Editing a nanobody against an HTH cro/C1-type domain protein

The starting design is a nanobody (VHH) that sits against helices and an adjoining loop of its target, an HTH cro/C1-type domain-containing protein from Bacteroidota.

Target sequence: MEEDENEELVKLGKRIRQLRKFRKLTQLDLEVISGIDNSDISRIEHGKNIAIKSLFKLASALGVKSKDFFDYDGDLPLD

Starting design: QVQLQESGGGLVQPGGSLRLSCAASGTDIRRDMLGWYRQAPGKERELVASINGYGERGYAESVEGRFTISRDNVKNTLYLQMNSLKPEDTAMYYCRDFEKDSWGQGTQVTVSS

Co-folded model of the target and the binder:
Amino acid sequence: MEEDENEELVKLGKRIRQLRKFRKLTQLDLEVISGIDNSDISRIEHGKNIAIKSLFKLASALGVKSKDFFDYDGDLPLD
Amino acid sequence: QVQLQESGGGLVQPGGSLRLSCAASGTDIRRDMLGWYRQAPGKERELVASINGYGERGYAESVEGRFTISRDNVKNTLYLQMNSLKPEDTAMYYCRDFEKDSWGQGTQVTVSS
């Protein structure tokens, strides 16, 4: 994509999606919980640049710590 | 075993109000993220309101301004106050504890014109 193809953002987006699916939340569910528009959530999951405030909202909504988004090879939370 | 039990559903006319309750037994839900889902016939279940352990609340656009989620920590109970009810609010309403991935059995809300 032209906007932002940073490989780190792609890894972050995949991790966010992984954690969302682990919590069995749809993107619409996550919109309700986080206040972030579901179309933005979809783009973020595909590597769109994200404001740090939005990342904090996603961490709160998914019940994880912000650092867990950067643990690309890490285990899924719940322990 | 965590058990969530909804109550307070019923038949109501458009413009009316209902308050749903979700009582928890077997565990403390005071610090958990909780939510209310609804499912109308032939539709997918949708989240309409959420509340986290800090009291921050979120609402689906379709219910914002009409529904209020709240928690009574003394009674270990989640509530949904539904005002200005519309026929499209007709659905089975479920409470969910997101932290424990626990669901109630549901309570029917029917808004009849």

Numbering is sequential along each chain, not by an antibody scheme. The binder's framework supplies Tyr37, hydrogen bonded to target Asp29, and Leu47, resting on target Asp29, Val32 and Ile33. In CDR1, Met33 lies against target Ile33 and Ala61. In CDR3, Arg96 hydrogen bonds to the backbone of target Arg23, Phe98 covers target Leu25 and Ile33, and Asp101 forms a salt bridge with target Lys24. However plausible, the structures and binding effects here are computed, not measured.

1. What do Met33Val and Glu99Thr do to the starting design, the first reference? Result: The variant is predicted to bind worse. Valine shortens the side chain that reached target Ile33 and Ala61, while Glu99 had no stable partner. Lost packing may matter, but the new complex cannot be modelled reliably.

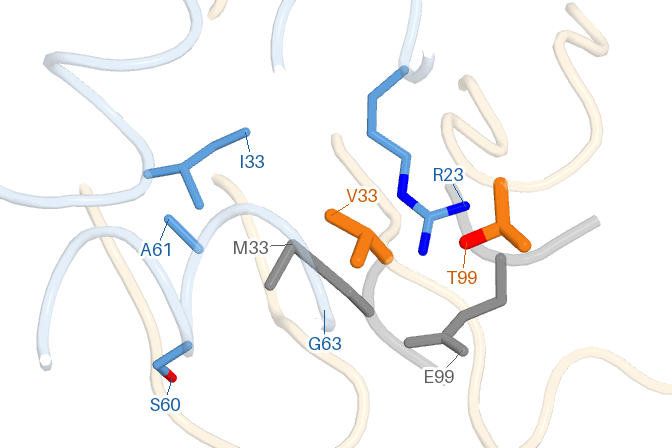
Met33Val and Glu99Thr near target Arg23, Ile33 and Ala61, with old side chains gray, new ones orange and target residues blue. Only one of the repeated predictions is pictured each time, with dashes for its possible hydrogen bonds; some don't hold up in repeat predictions, and the text doesn't count them.

2. What if Glu99Thr comes with Arg31Glu? Result: Expected affinity is about the same, and the reference stays. Neither position steadily engages the target before or after, which may be why even a charge reversal is tolerated.

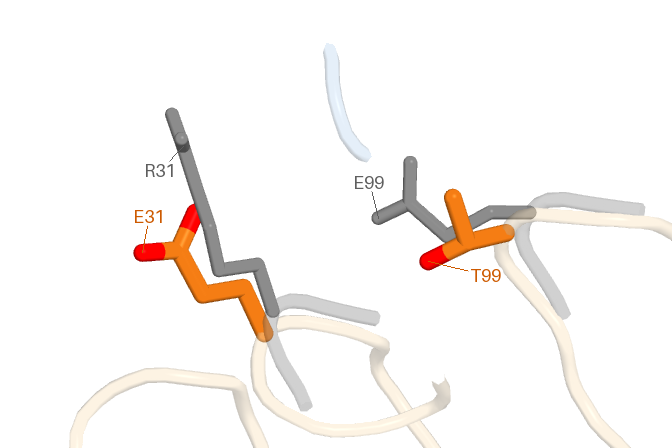
Glu99Thr and Arg31Glu, with no target residue close enough to draw.

3. How do Met33Val and Asp101Asn fare? Result: They are expected to reduce affinity greatly. The shorter side chain at 33 now comes with loss of the charge that paired with target Lys24. This design may depend on those contacts, though the variant's placement is uncertain.

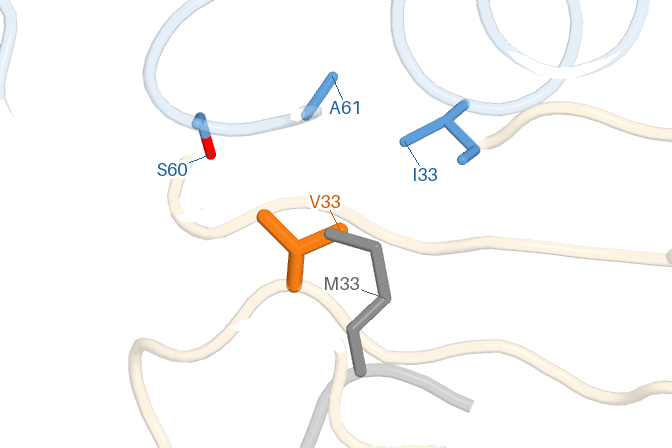
Met33Val beside target Ile33, Ser60 and Ala61.

4. What follows from Phe98Tyr and Asp101Ala? Result: Worse binding is predicted, with no dependable pose. Tyrosine adds a hydroxyl to a ring that faced nonpolar target Leu25 and Ile33, and alanine cannot form the salt bridge. Either could be responsible.

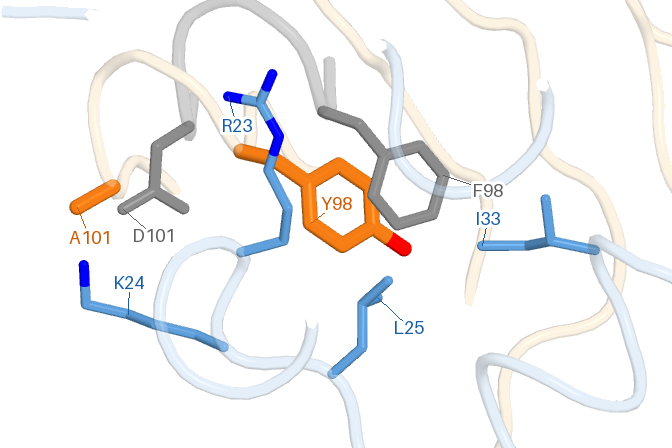
Phe98Tyr and Asp101Ala with target Arg23, Lys24, Leu25 and Ile33.

5. What about Tyr59Val and Arg96Gln? Result: Predicted affinity falls sharply, and no clear binding mode emerges. Tyr59 in CDR2 only grazed target Val32, whereas Arg96 held the backbone of target Arg23, which the shorter glutamine may fail to reach.

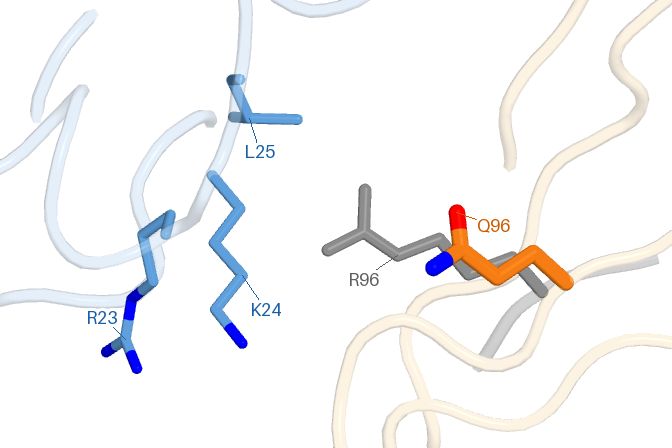
Arg96Gln near target Arg23, Lys24 and Leu25.

6. How does Ser50Leu with Asp101Met compare? Result: It is predicted to bind far worse. Ser50 in CDR2 lightly touched target Val32 and Ile33, so leucine may crowd them, while methionine removes the charge facing target Lys24. The new contacts are unresolved.

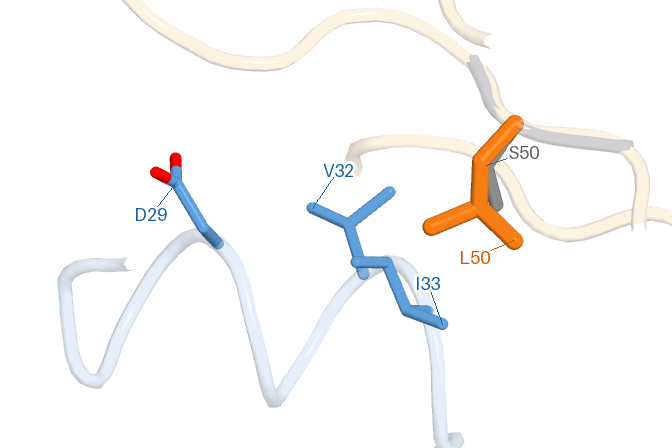
Ser50Leu, laid onto the earlier pose, with target Asp29, Val32 and Ile33.

7. What is the effect of Arg96Lys and Phe98Leu? Result: A large loss of affinity is expected, and the pose is uncertain. Lysine keeps the charge but lacks arginine's branched set of hydrogen bond donors, and leucine offers target Leu25 and Ile33 a different shape. Preserving side-chain class seems insufficient.

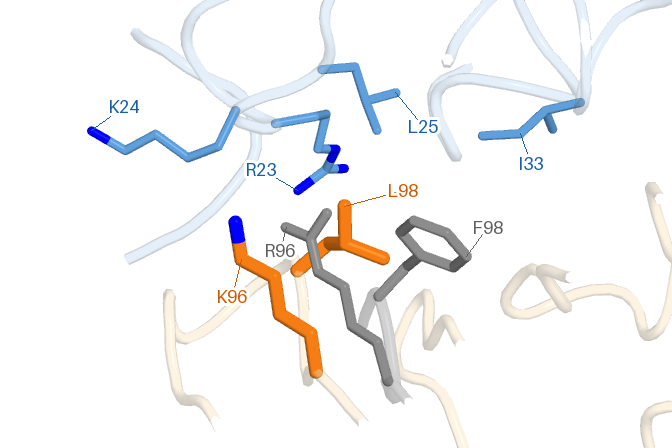
Phe98Leu and Arg96Lys with target Arg23, Lys24, Leu25 and Ile33.

8. What do Phe98Ile and Glu99Thr do? Result: They are expected to enhance affinity greatly, and this variant becomes the reference. Ile98 keeps target Leu25 but releases target Ile33, and Thr99 brushes target Arg23 and Asp79. Binder Met33 shifts from target Ile33 toward target Leu62 and Gly63. The compact isoleucine may seat CDR3 better, since Glu99Thr brought no gain in earlier pairs, but neither edit is tested alone.

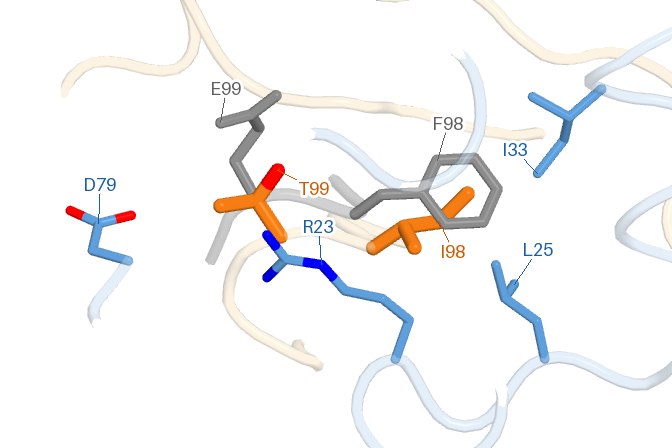
Phe98Ile and Glu99Thr with target Arg23, Leu25, Ile33 and Asp79.

9. How do Glu56Gln and Arg96Tyr fare? Result: The variant is predicted to bind far worse and cannot be placed reliably. In the reference, Glu56 hydrogen bonds to target Ser60, and Arg96 to the backbone of target Arg23 and Lys24. A rigid tyrosine probably cannot reproduce arginine's bonds.

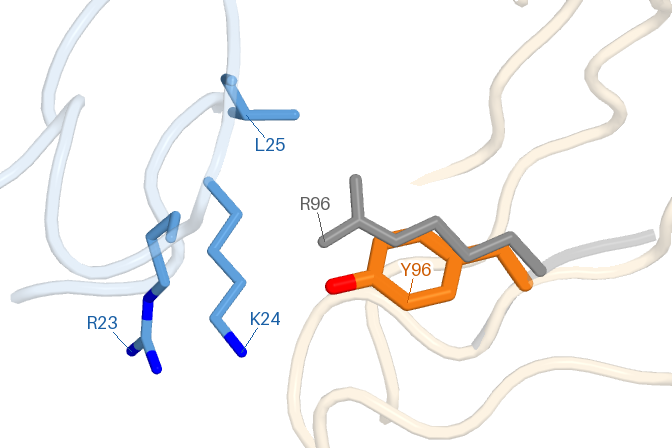
Arg96Tyr near target Arg23, Lys24 and Leu25.

10. What about Ser50Arg and Asp101Gln? Result: Expected affinity drops steeply, with no settled pose. Arginine may be too large for the space beside target Val32 and Ile33, and neutral glutamine gives up the salt bridge to target Lys24.

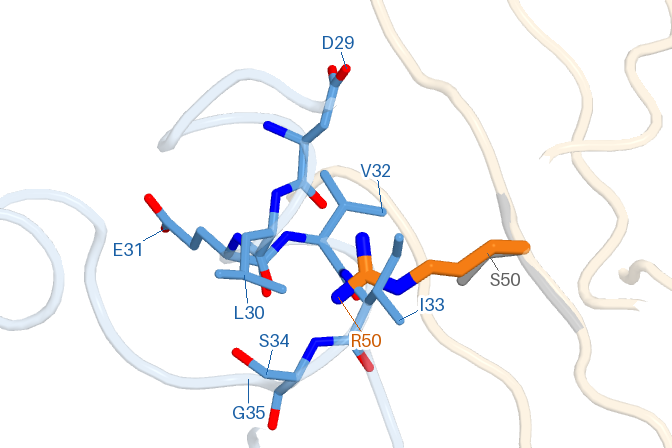
Ser50Arg, laid onto the earlier pose, with target Asp29 through Gly35.

11. What follows from Arg30Ser and Asp32Asn? Result: Better binding is predicted, and both edits join the reference. They remove opposite charges from CDR1. Neither position has a lasting target contact before or after, so contacts do not explain the gain.

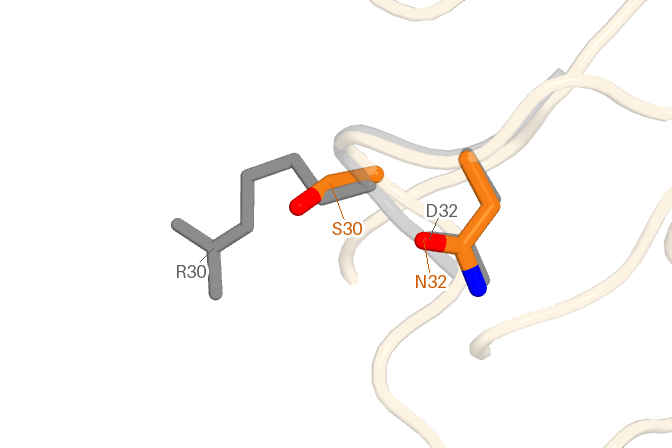
Arg30Ser and Asp32Asn, with no target residue close enough to draw.

12. How does Ser50Arg with Gly58Ser compare? Result: It is predicted to bind far worse. Both original residues are small and skim target Val32, so enlarging them may obstruct the approach. There is no trustworthy pose to confirm this.

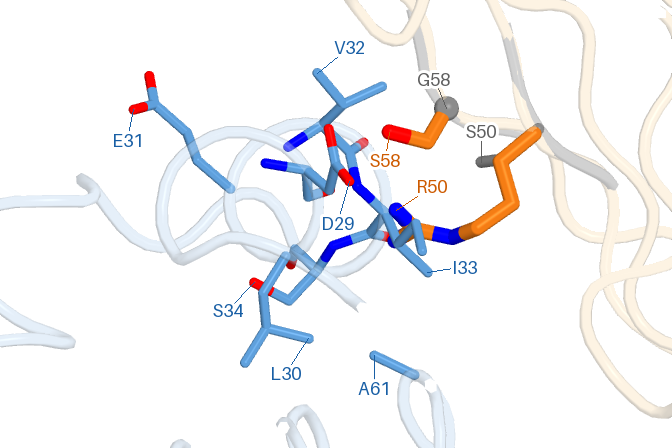
Ser50Arg and Gly58Ser, laid onto the earlier pose, near target Asp29, Val32 and Ile33.

13. What do Met33Val and Asp101Asn do to the present reference? Result: They are expected to enhance affinity, giving a new reference. Met33 lay against target Arg23, Leu62 and Gly63; Val33 instead meets the nonpolar target Ile33. Asn101 still rests on target Lys24, without the salt bridge. Binder Ser50 gains packing with target Ile33, binder Tyr54 meets target Ser60, and binder Lys100 bonds to the backbone of target Asp79, while binder Glu56 loses its bond to target Ser60. The same pair was strongly unfavorable in variant 3, so its effect evidently depends on the edits adopted since.

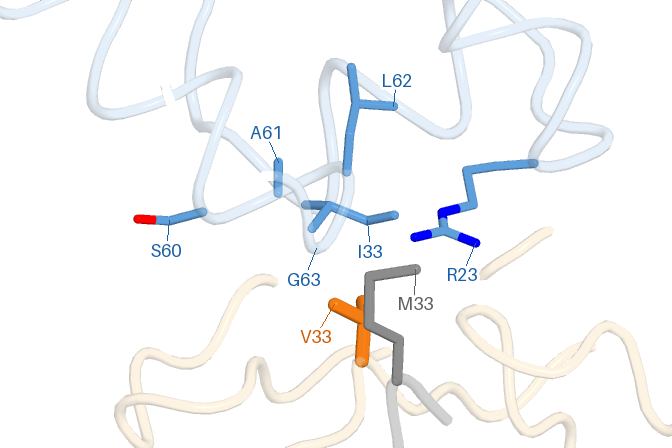
Met33Val with target Arg23, Ile33, Leu62 and Gly63.

14. What is the effect of Ile98Val and Asn101Pro? Result: Much weaker binding is predicted. Val98 touches target Arg23 and Leu25, but Pro101 leaves target Lys24. The binder also loses the hydrogen bonds from Thr99 to target Arg23 and from Lys100 to target Asp79. Proline's constrained backbone may reshape CDR3.

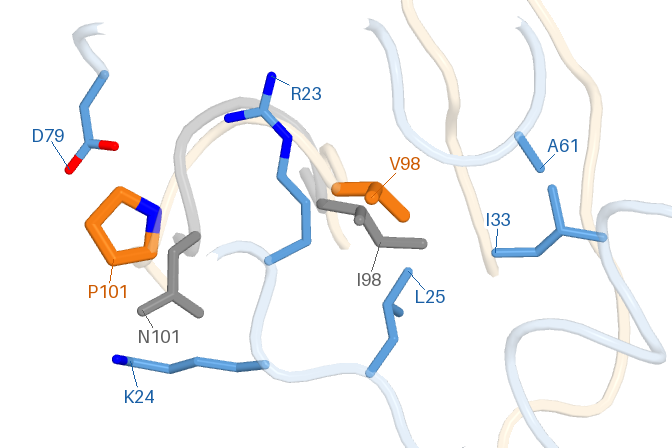
Ile98Val and Asn101Pro with target Arg23, Lys24, Leu25 and Asp79.

15. How do Ser30Arg and Thr99Asp fare? Result: They are expected to reduce affinity. Binder position 30 still has no steady partner. Asp99 keeps the backbone bond to target Arg23 but leans on that residue instead of target Asp79, which also loses its bond from binder Lys100. Repulsion between the aspartates is a plausible cause.

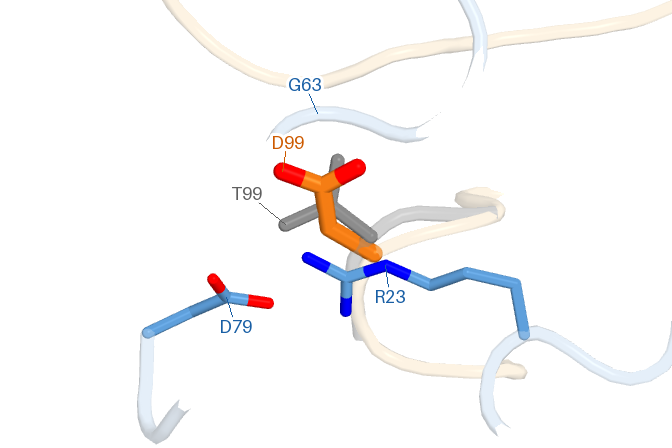
Thr99Asp near target Arg23, Gly63 and Asp79.

16. What about Glu56Asp and Ile98Leu? Result: The variant is predicted to bind far worse. The shorter Asp56 loses a faint contact with target Ser60. Leu98 still meets target Leu25, but binder Val33 leaves target Ile33, and both Thr99's packing and Lys100's bond to target Asp79 disappear. Altered branching at 98 may shift its neighbors.

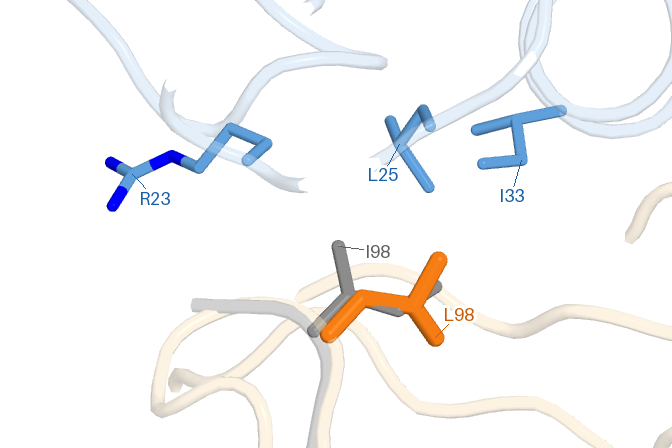
Ile98Leu beside target Arg23, Leu25 and Ile33.

17. What follows from Gly58Thr and Thr99Gln? Result: Predicted affinity is greatly reduced. Thr58 bonds to the backbone of target Val32 and touches target Ile33, while Gln99 trades target Asp79 for packing on target Arg23 and Gly63 and a bond to the latter's backbone. Binder Val33 loses target Ile33, suggesting that the added contacts disturb the existing fit.

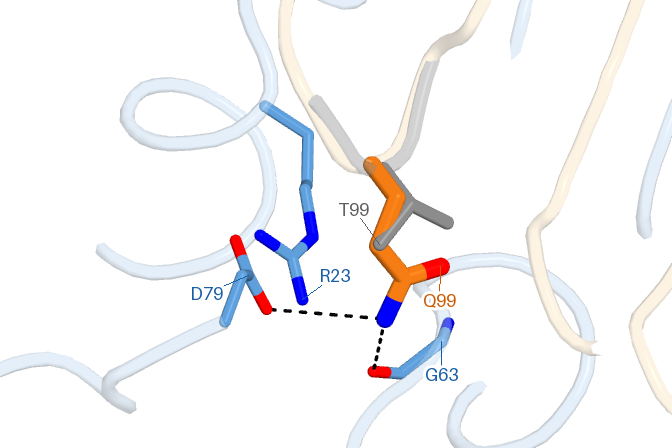
Thr99Gln near target Arg23, Gly63 and Asp79.

18. How does Ser50Phe with Arg96Tyr compare? Result: Far worse binding is predicted, with no convincing pose. One ring replaces a small residue against target Ile33, and the other replaces the arginine holding the target's loop backbone. Crowding and lost hydrogen bonds could both contribute.

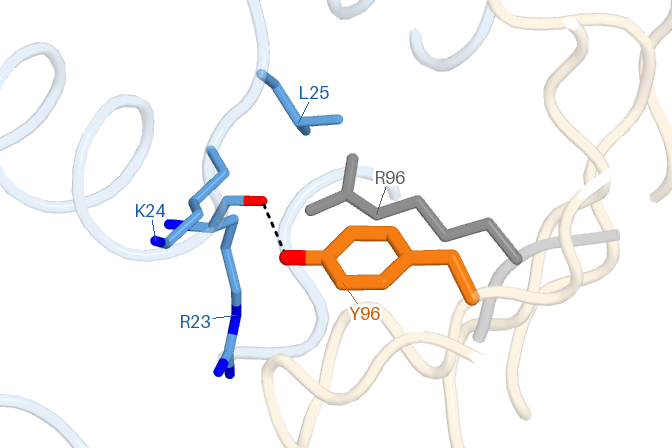
Arg96Tyr with target Arg23, Lys24 and Leu25.

19. What do Ser50Ala and Asn101Tyr do? Result: They are expected to reduce affinity. Ala50 stays against target Ile33, and Tyr101 spreads over target Phe22, Arg23 and Lys24, adding hydrogen bonds. Binder Asn52 reaches target Ser60, but binder Lys100 lets go of target Asp79, a loss that may outweigh these gains.

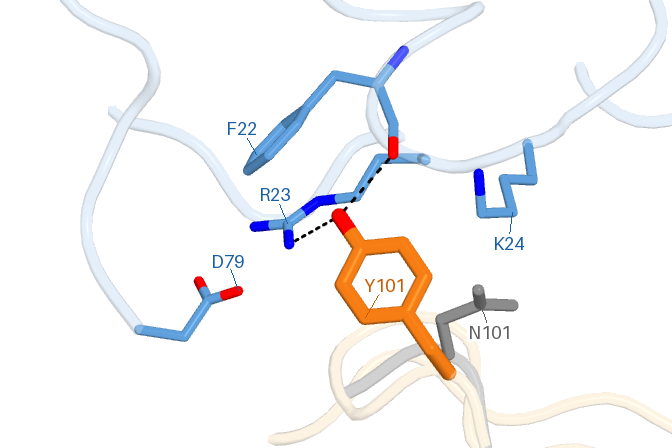
Asn101Tyr with target Phe22, Arg23, Lys24 and Asp79.

The best design overall is variant 13, which carries Arg30Ser, Asp32Asn, Met33Val, Phe98Ile, Glu99Thr and Asp101Asn. It is predicted to bind far better than the start, and its interface is modelled with confidence.

Final design: QVQLQESGGGLVQPGGSLRLSCAASGTDISRNVLGWYRQAPGKERELVASINGYGERGYAESVEGRFTISRDNVKNTLYLQMNSLKPEDTAMYYCRDITKNSWGQGTQVTVSS

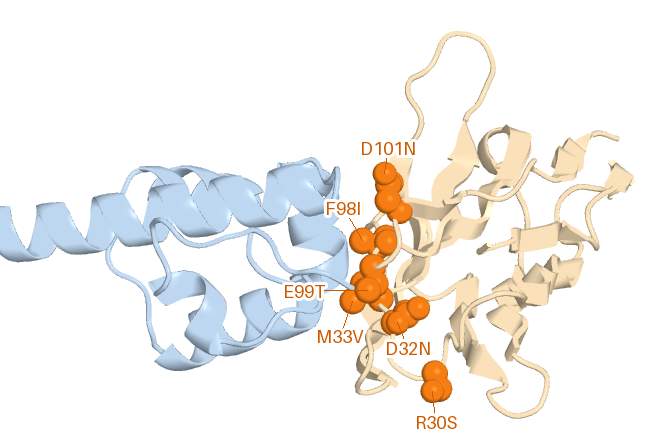
The final complex, with the target pale blue, the binder pale orange and side chains that differ from the start as orange spheres.

The predictions favor a binder that fits closely around target Leu25, Val32 and Ile33, using Leu47, compact branched residues at 33 and 98, and a small residue at 50. Binder Tyr37 bonds to target Asp29, and binder Tyr54 rests on target Ser60. In CDR3 they favor Arg96 for the backbone of target Arg23 and Lys24, Asn101 beside target Lys24, and Thr99 and Lys100 against target Asp79. Val33 and Asn101 are favored only with the other adopted edits in place.

Because edits came in pairs, individual blame is tentative. The predictions disfavor replacing Arg96, adding bulk at binder positions 50 or 58, exchanging Ile98 even for a close relative, and CDR3 edits that pull away from target Asp79, even when they add contacts elsewhere.